Researcher: The target is an archaeal HypC/HybG/HupF family hydrogenase formation chaperone: MCLAYPGKVVELKNKGAVALVDYGNQQREASNVLMHAKPGQWVLVQQKVIVQTLSKKEALESLDAWSEAAKEETKES

The starting binder is a nanobody, numbered sequentially along its chain: QVQLVESGGGLVQAGGSLRLSCVVSGSTFNVNLMGWYRQAPGKQRELVAAINSFGGTKYVDSVKGRFTISKDNAKKTVYLQMNSLKPEDTADYFCNLVDPLDGGYSVWGQGTQVTVSS

Co-folded model of the target and the binder:
């Protein structure tokens, strides 16, 4: 099962109930009602809900692990 | 439909330099993990360099200090600058794209050959 790709909270909306999460070259909204993450925090999002916060170290380790996953040997569609 | 087209390969003498390009077409170039892999005849394909959506880079030890991966999001292009080339760098070089937010969608290019003569 693939781990969620980490994102970084850049903005809160709807009195903090919604977070705008940056993934580098794209931002997506996620519900913030479970974790109450703050701008600047790294997060994991599942089914459009922030389900976990990460330290910077954990986020970078996760991004590095995703770079390893890029060695897919066969094309997927 | 996403397509990757590599270019910039060729024949070069040891100590020389090449710059590979990988142009992405058929997508909005969303959140992407991009990488360069290489495969010599009879060998397994190996990661050479990767760049994540935040610009973080990773290199195989044998190319550190000699190769640099970079990207230009406006041109939807990923580059591999290869300096101080060695005959052992001879391989077919492939660009790879993964979109981690849309089910880990993965695409490979057709490759560009790099041949380093001694």
């Amino acid at each position: 099962m693939c781990l969620a790709y980490p994102g970084k909270v850049v903005e809160l909306k709807n009195k903090g109930a919604v977070a705008l999460v940056d993934y580098g070259n794209q931002q997506r909204e996620a519900s913030n009602v479970l974790m109450h993450a703050k701008p600047g925090q790294w997060v994991l999002v599942q089914q459009k809900v922030i389900v976990q916060t990460l330290s910077k170290k954990e986020a970078l380790e996760s991004l590095d692990a995703w770079s390893e996953a890029a060695k897919e040997e066969t094309k997927e569609s | 439909q996403v397509q990757l087209v590599e270019s910039g390969g060729g024949l070069v003498q040891a100590g020389g330099s090449l710059r590979l390009s990988c142009v992405v077409s058929g997508s909005t170039f969303n959140v992407n993990l991009m990488g360069w892999y290489r495969q010599a005849p009879g060998k397994q394909r190996e990661l050479v360099a990767a760049i994540n959506s935040f610009g973080g880079t990773k290199y195989v030890d044998s190319v550190k200090g000699r190769f640099t991966i970079s990207k230009d999001n406006a041109k939807k292009t990923v580059y591999l600058q290869m300096n101080s080339l060695k005959p052992e760098d001879t391989a077919d070089y492939f660009c790879n794209l993964v979109d981690p937010l849309d089910g880990g969608y993965s695409v490979w290019g057709q490759g560009t050959q790099v041949t380093v003569s001694s």

Where do they meet?

Modeller: The site spans the target's Tyr5, its stretch from Asp22 to Arg28, and a helical face from Leu60 to Lys71. All structures and outcomes here are computed predictions, unconfirmed by experiment.

Researcher: The first round is Phe29→Val in the nanobody's CDR1. Phe29 makes a backbone hydrogen bond to target Asn25.

Modeller: The score is essentially unchanged, so the starting design remains the baseline. Val29 only grazes target Gln26, suggesting that the aromatic ring contributes little.

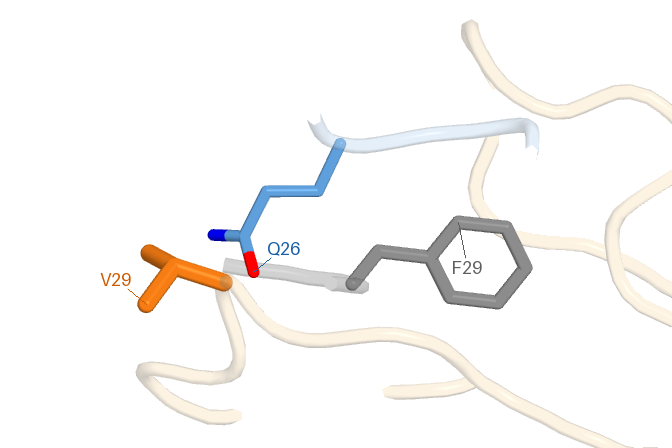
Phe29→Val near target Gln26, with the old binder overlaid on the new pose, the old side chain gray, the new one orange and target residues blue. Here and below, any dashes link polar atoms that lie close in one sampled model; the text counts only contacts that most of the models share.

Researcher: What about Asn30→Asp with Pro100→Val? Asn30 hydrogen-bonds to target Asn25 and Gln26, while Pro100 in CDR3 rests against target Tyr5 and Trp66.

Modeller: That pair is a predicted loss. Asp30 drops the Gln26 hydrogen bond, perhaps because a carboxylate cannot donate one, while Val100 keeps proline's partners. Either substitution could be responsible.

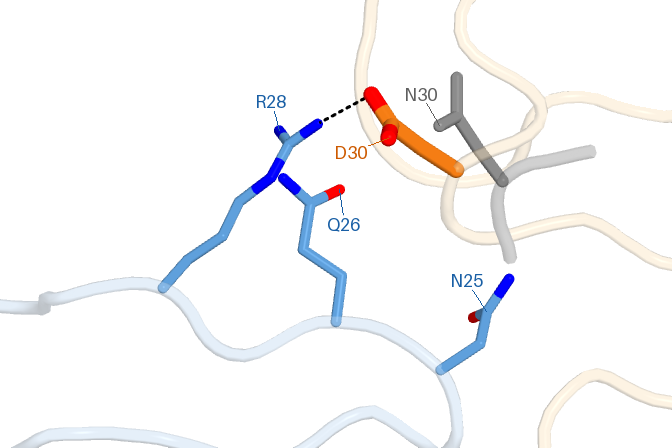
Asn30→Asp with target Asn25, Gln26 and Arg28.

Researcher: Take Asn32→Asp with Leu33→Pro in CDR1. Asn32 brushes target Asn25, and Leu33 lies against target Tyr5 and Trp66.

Modeller: This is expected to be a weaker binder. Asp32 finds no steady partner, Pro33 reaches only Tyr5, and neighbouring Val31 loses Tyr5. Proline may distort the backbone, though the added charge could also matter.

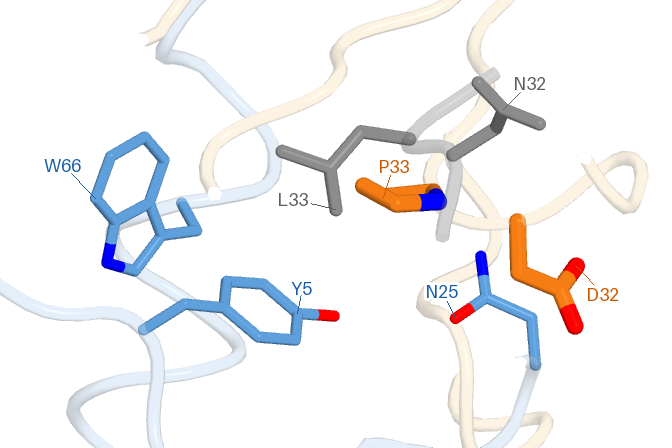
Leu33→Pro and Asn32→Asp with target Tyr5, Asn25 and Trp66.

Researcher: And Asn30→Arg, replacing the amide that bonds to target Gln26?

Modeller: It is superior by the score and becomes the baseline. Arg30 gives up Gln26 but keeps the backbone bond to target Asn25. The nanobody's Asn32 adds another to Asn25, and its Lys58 gains target Ser67. The benefit may be indirect, since arginine itself finds no new partner.

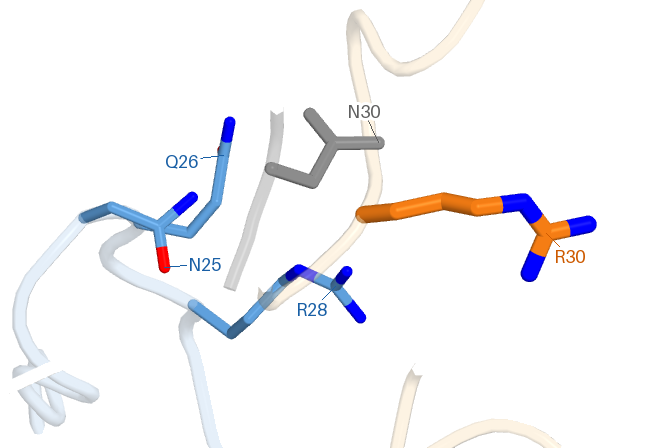
Asn30→Arg with target Asn25, Gln26 and Arg28.

Researcher: How does Val31→Thr with Leu33→Ala fare? Val31 nestles among target Tyr5, Tyr23 and Gln26, and Leu33 now touches target Trp66.

Modeller: The predicted loss is large, with no reliable binding pose. Adding a hydroxyl at one position and trimming the other probably undermines hydrophobic packing against those rings, but the two effects cannot be separated.

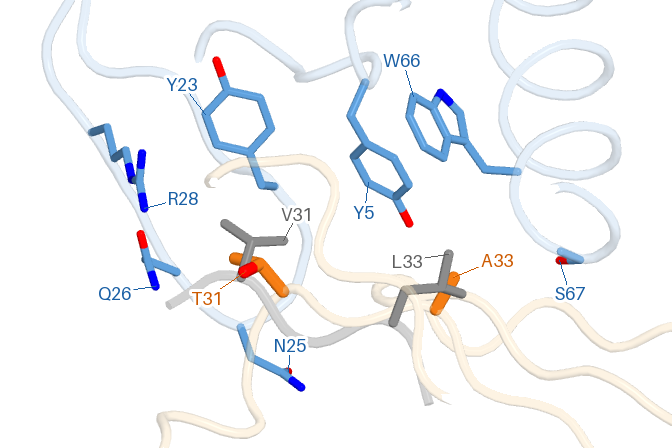
Val31→Thr and Leu33→Ala with target residues including Tyr5, Tyr23, Gln26 and Trp66.

Researcher: Suppose Pro100→Val comes alone, at its contact with target Tyr5 and Trp66.

Modeller: The result is far inferior by the score. Valine touches both rings, but the pose shifts, and nanobody Asn32, Tyr37 and Lys58 lose contacts with target Asn25, Ala70 and Glu68 respectively. Proline's rigidity may help position CDR3 in this baseline.

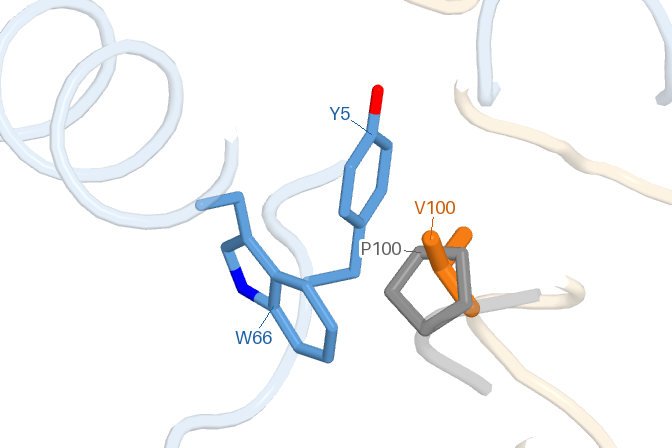
Pro100→Val with target Tyr5 and Trp66.

Researcher: What does Val31→Pro do, where valine meets target Tyr5, Tyr23 and Gln26?

Modeller: Expect a weaker binder. Pro31 makes a backbone bond to target Asn25 but abandons all that packing, and nanobody Lys58 loses its salt bridge to target Asp64. Valine's branched, nonpolar shape seems to suit this niche.

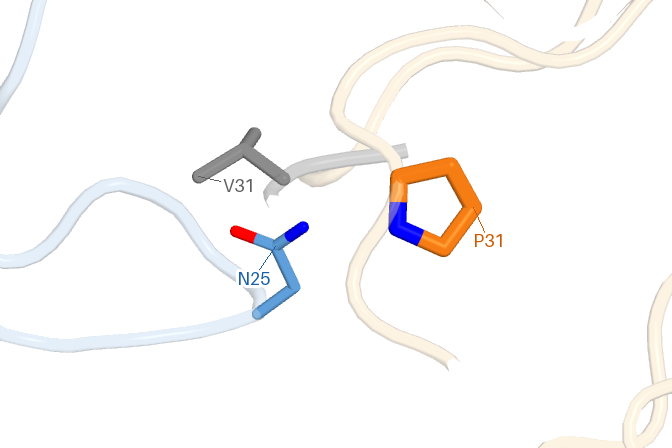
Val31→Pro near target Asn25, with the old binder overlaid on the new pose.

Researcher: In CDR3, Val98 has no steady target contact. What follows from Val98→Arg?

Modeller: There is no clear predicted change, and the baseline stays. Arg98 hydrogen-bonds to the backbone of target Trp66 and touches Ala69, while nanobody Lys58 loses target Ser67. Extra contacts need not add up to an improvement.

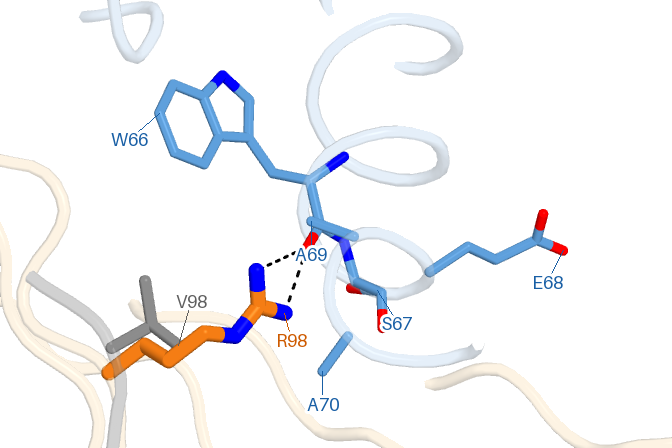
Val98→Arg with target Trp66 through Ala70.

Researcher: Consider Ser53→Ala with Phe54→Tyr in CDR2. Ser53 hydrogen-bonds to target Tyr5 and the Tyr23 backbone. Phe54 sits among target Asp22, Tyr23, Gly24, Trp42 and Leu63.

Modeller: A much weaker binder is expected, and no dependable pose emerges. Alanine removes a hydrogen-bonding hydroxyl, while tyrosine adds one in a largely nonpolar pocket. Either could be the trouble.

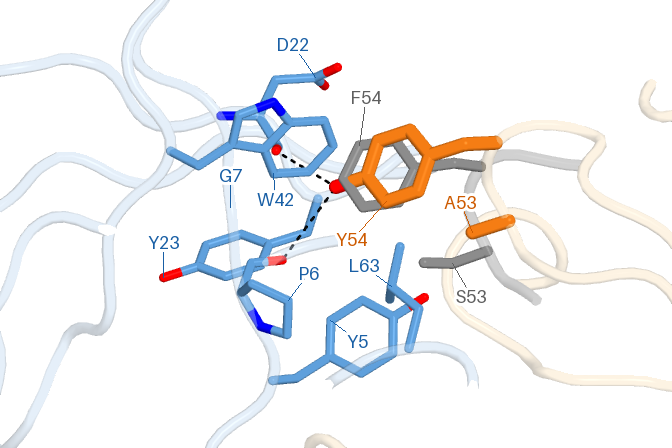
Phe54→Tyr and Ser53→Ala with target residues including Tyr5, Tyr23, Trp42 and Leu63.

Researcher: Lys58, also in CDR2, touches target Ser67 and forms salt bridges with Asp64 and Glu68. How about Lys58→His?

Modeller: That brings a large predicted loss. His58 manages only a hydrogen bond to Glu68, and the pose moves. Shorter and mostly neutral, histidine probably cannot bridge the two acids as lysine does.

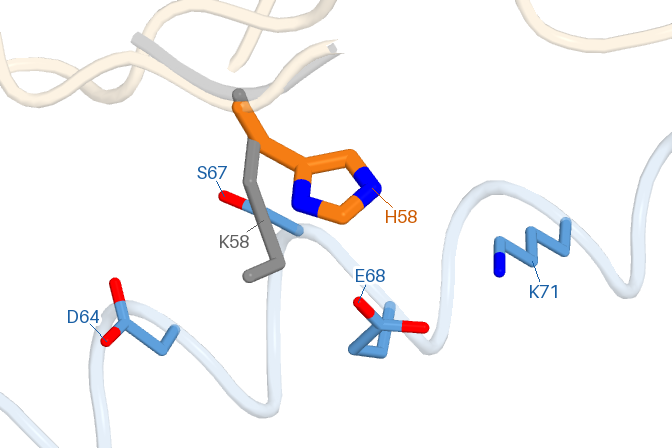
Lys58→His with target Asp64, Ser67, Glu68 and Lys71.

Researcher: Next is Leu33→Val, at the contact with target Trp66.

Modeller: This one is expected to be a stronger binder and becomes the baseline, with Arg30 retained. Val33 lies against target Tyr5 instead. Nanobody Val98 picks up Trp66, Asn96 reaches target Ala70, and Phe29 gains a backbone bond to target Gln26, though Asn32 loses its bond. A compact, branched side chain may let the surrounding residues settle closer.

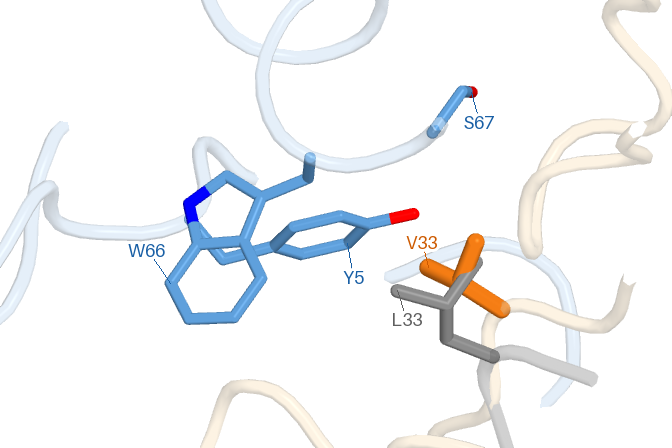
Leu33→Val with target Tyr5, Trp66 and Ser67.

Researcher: Now that Val98 rests on target Trp66, what does Val98→Arg do?

Modeller: Here it is inferior by the score. Arg98 touches Trp66 and Ala70 and forms a salt bridge with target Glu73, but nanobody Phe29, Asn96 and Ser106 lose contacts. Arginine's bulk, tolerated when this position was free, may now crowd its neighbours.

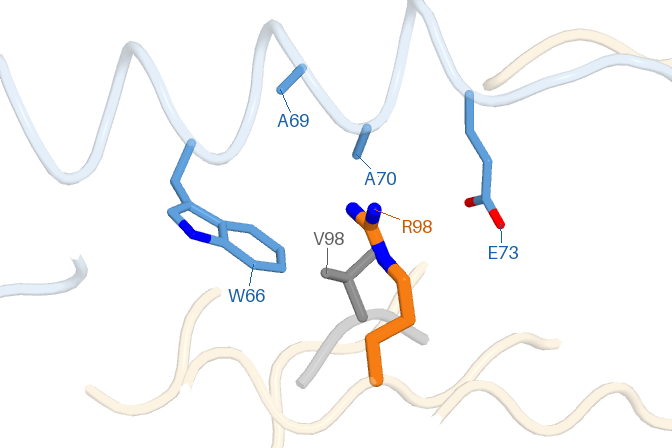
Val98→Arg with target Trp66, Ala69, Ala70 and Glu73.

Researcher: What of Val33→Ala with Phe54→Leu? Val33 touches target Tyr5, and Phe54 fills the pocket beside target Tyr23, Trp42 and Leu63.

Modeller: Together they are far inferior by the score, leaving no trustworthy pose. Both shrink a hydrophobic contact, plausibly opening gaps, though neither can be singled out.

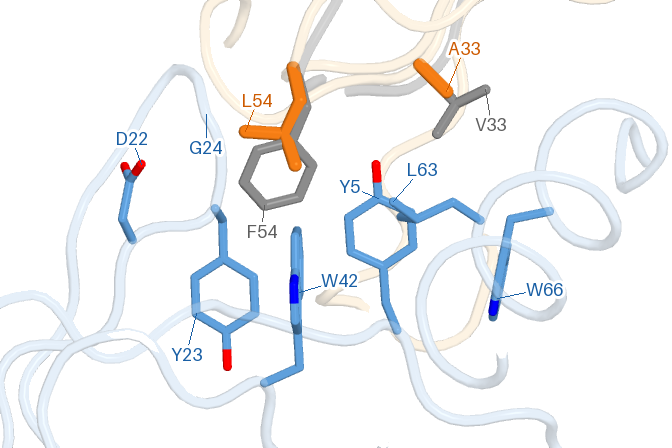
Phe54→Leu and Val33→Ala overlaid on the earlier pose, with target residues including Tyr5, Tyr23, Trp42 and Leu63.

Researcher: Does Pro100→Val behave differently with Val33 present? Proline still contacts target Tyr5 and Trp66.

Modeller: It remains a predicted loss, though a milder one. Val100 keeps both partners, while nanobody Phe29 loses its backbone bond to target Gln26. The local contacts do not explain the decline.

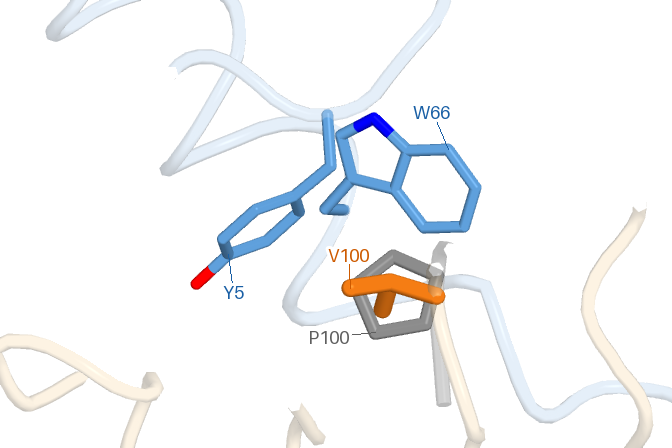
Pro100→Val with target Tyr5 and Trp66.

Researcher: Take Phe54→Gly with Gly103→Asp. Phe54 occupies the pocket by target Trp42, and Gly103 in CDR3 just skims target Lys71.

Modeller: The pair is expected to be a far weaker binder, and its placement is unreliable. Glycine would leave the pocket empty, a likely cause, although Asp103 might also disturb CDR3.

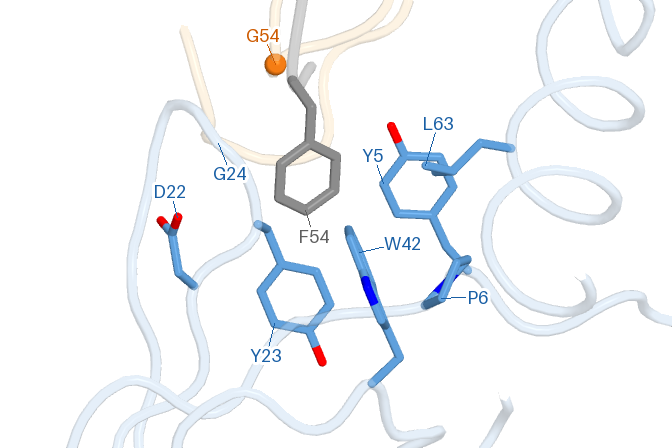
Phe54→Gly overlaid on the earlier pose, with target residues including Tyr23, Trp42 and Leu63.

Researcher: And Gly56→Tyr with Pro100→Val? Gly56 in CDR2 has no steady contact, while Pro100 meets target Tyr5 and Trp66.

Modeller: This is a predicted gain, and both substitutions enter the baseline. Tyr56 reaches target Leu60 and Leu63, and Val100 keeps proline's partners. Since Val100 alone is unfavorable on the same baseline, the ring's new hydrophobic packing probably supplies the benefit. Tyr56 is never tried alone, so whether it needs Val100 is unknown.

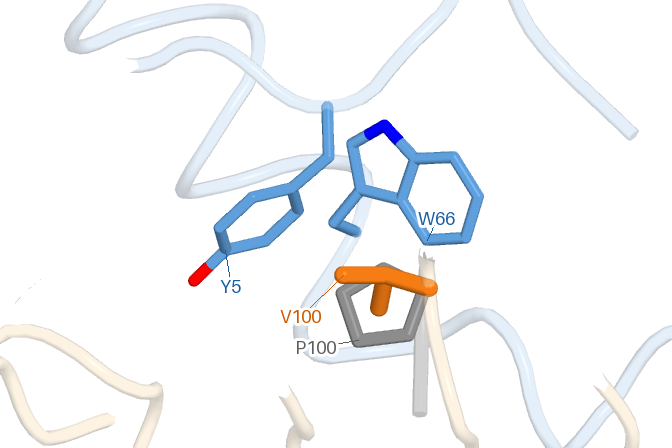
Pro100→Val with target Tyr5 and Trp66.

Researcher: Which design is best overall?

Modeller: That one, carrying Asn30→Arg, Leu33→Val, Gly56→Tyr and Pro100→Val. It has a confidently modelled interface and is expected to be a far stronger binder than the start: QVQLVESGGGLVQAGGSLRLSCVVSGSTFRVNVMGWYRQAPGKQRELVAAINSFGYTKYVDSVKGRFTISKDNAKKTVYLQMNSLKPEDTADYFCNLVDVLDGGYSVWGQGTQVTVSS

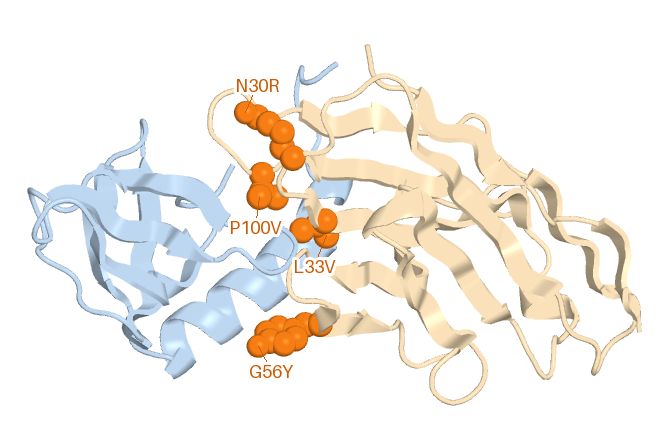
The final complex, with the target pale blue, the binder pale orange and side chains that differ from the start as orange spheres.

Researcher: What does this target want from a binder?

Modeller: The predictions favor nonpolar packing around the target's aromatic residues. Valines at nanobody positions 31 and 33 lie against target Tyr5, and position 100 covers Tyr5 and Trp66, where proline does better in single substitutions. Phe54 fills the pocket by target Trp42, with Tyr56 extending the packing to target Leu60 and Leu63.

On the polar side, they favor Ser53 hydrogen-bonding to target Tyr5 and Tyr23, and a long, positive Lys58 between target Asp64 and Glu68. Arg30 is favored too, despite lying near the like charge of target Arg28.

They disfavor proline at nanobody position 31, histidine at 58, and arginine at 98 once Val33 is present. Replacing Ser53 or Phe54, or putting alanine or proline at 33, also looks risky, although that evidence comes only from paired substitutions.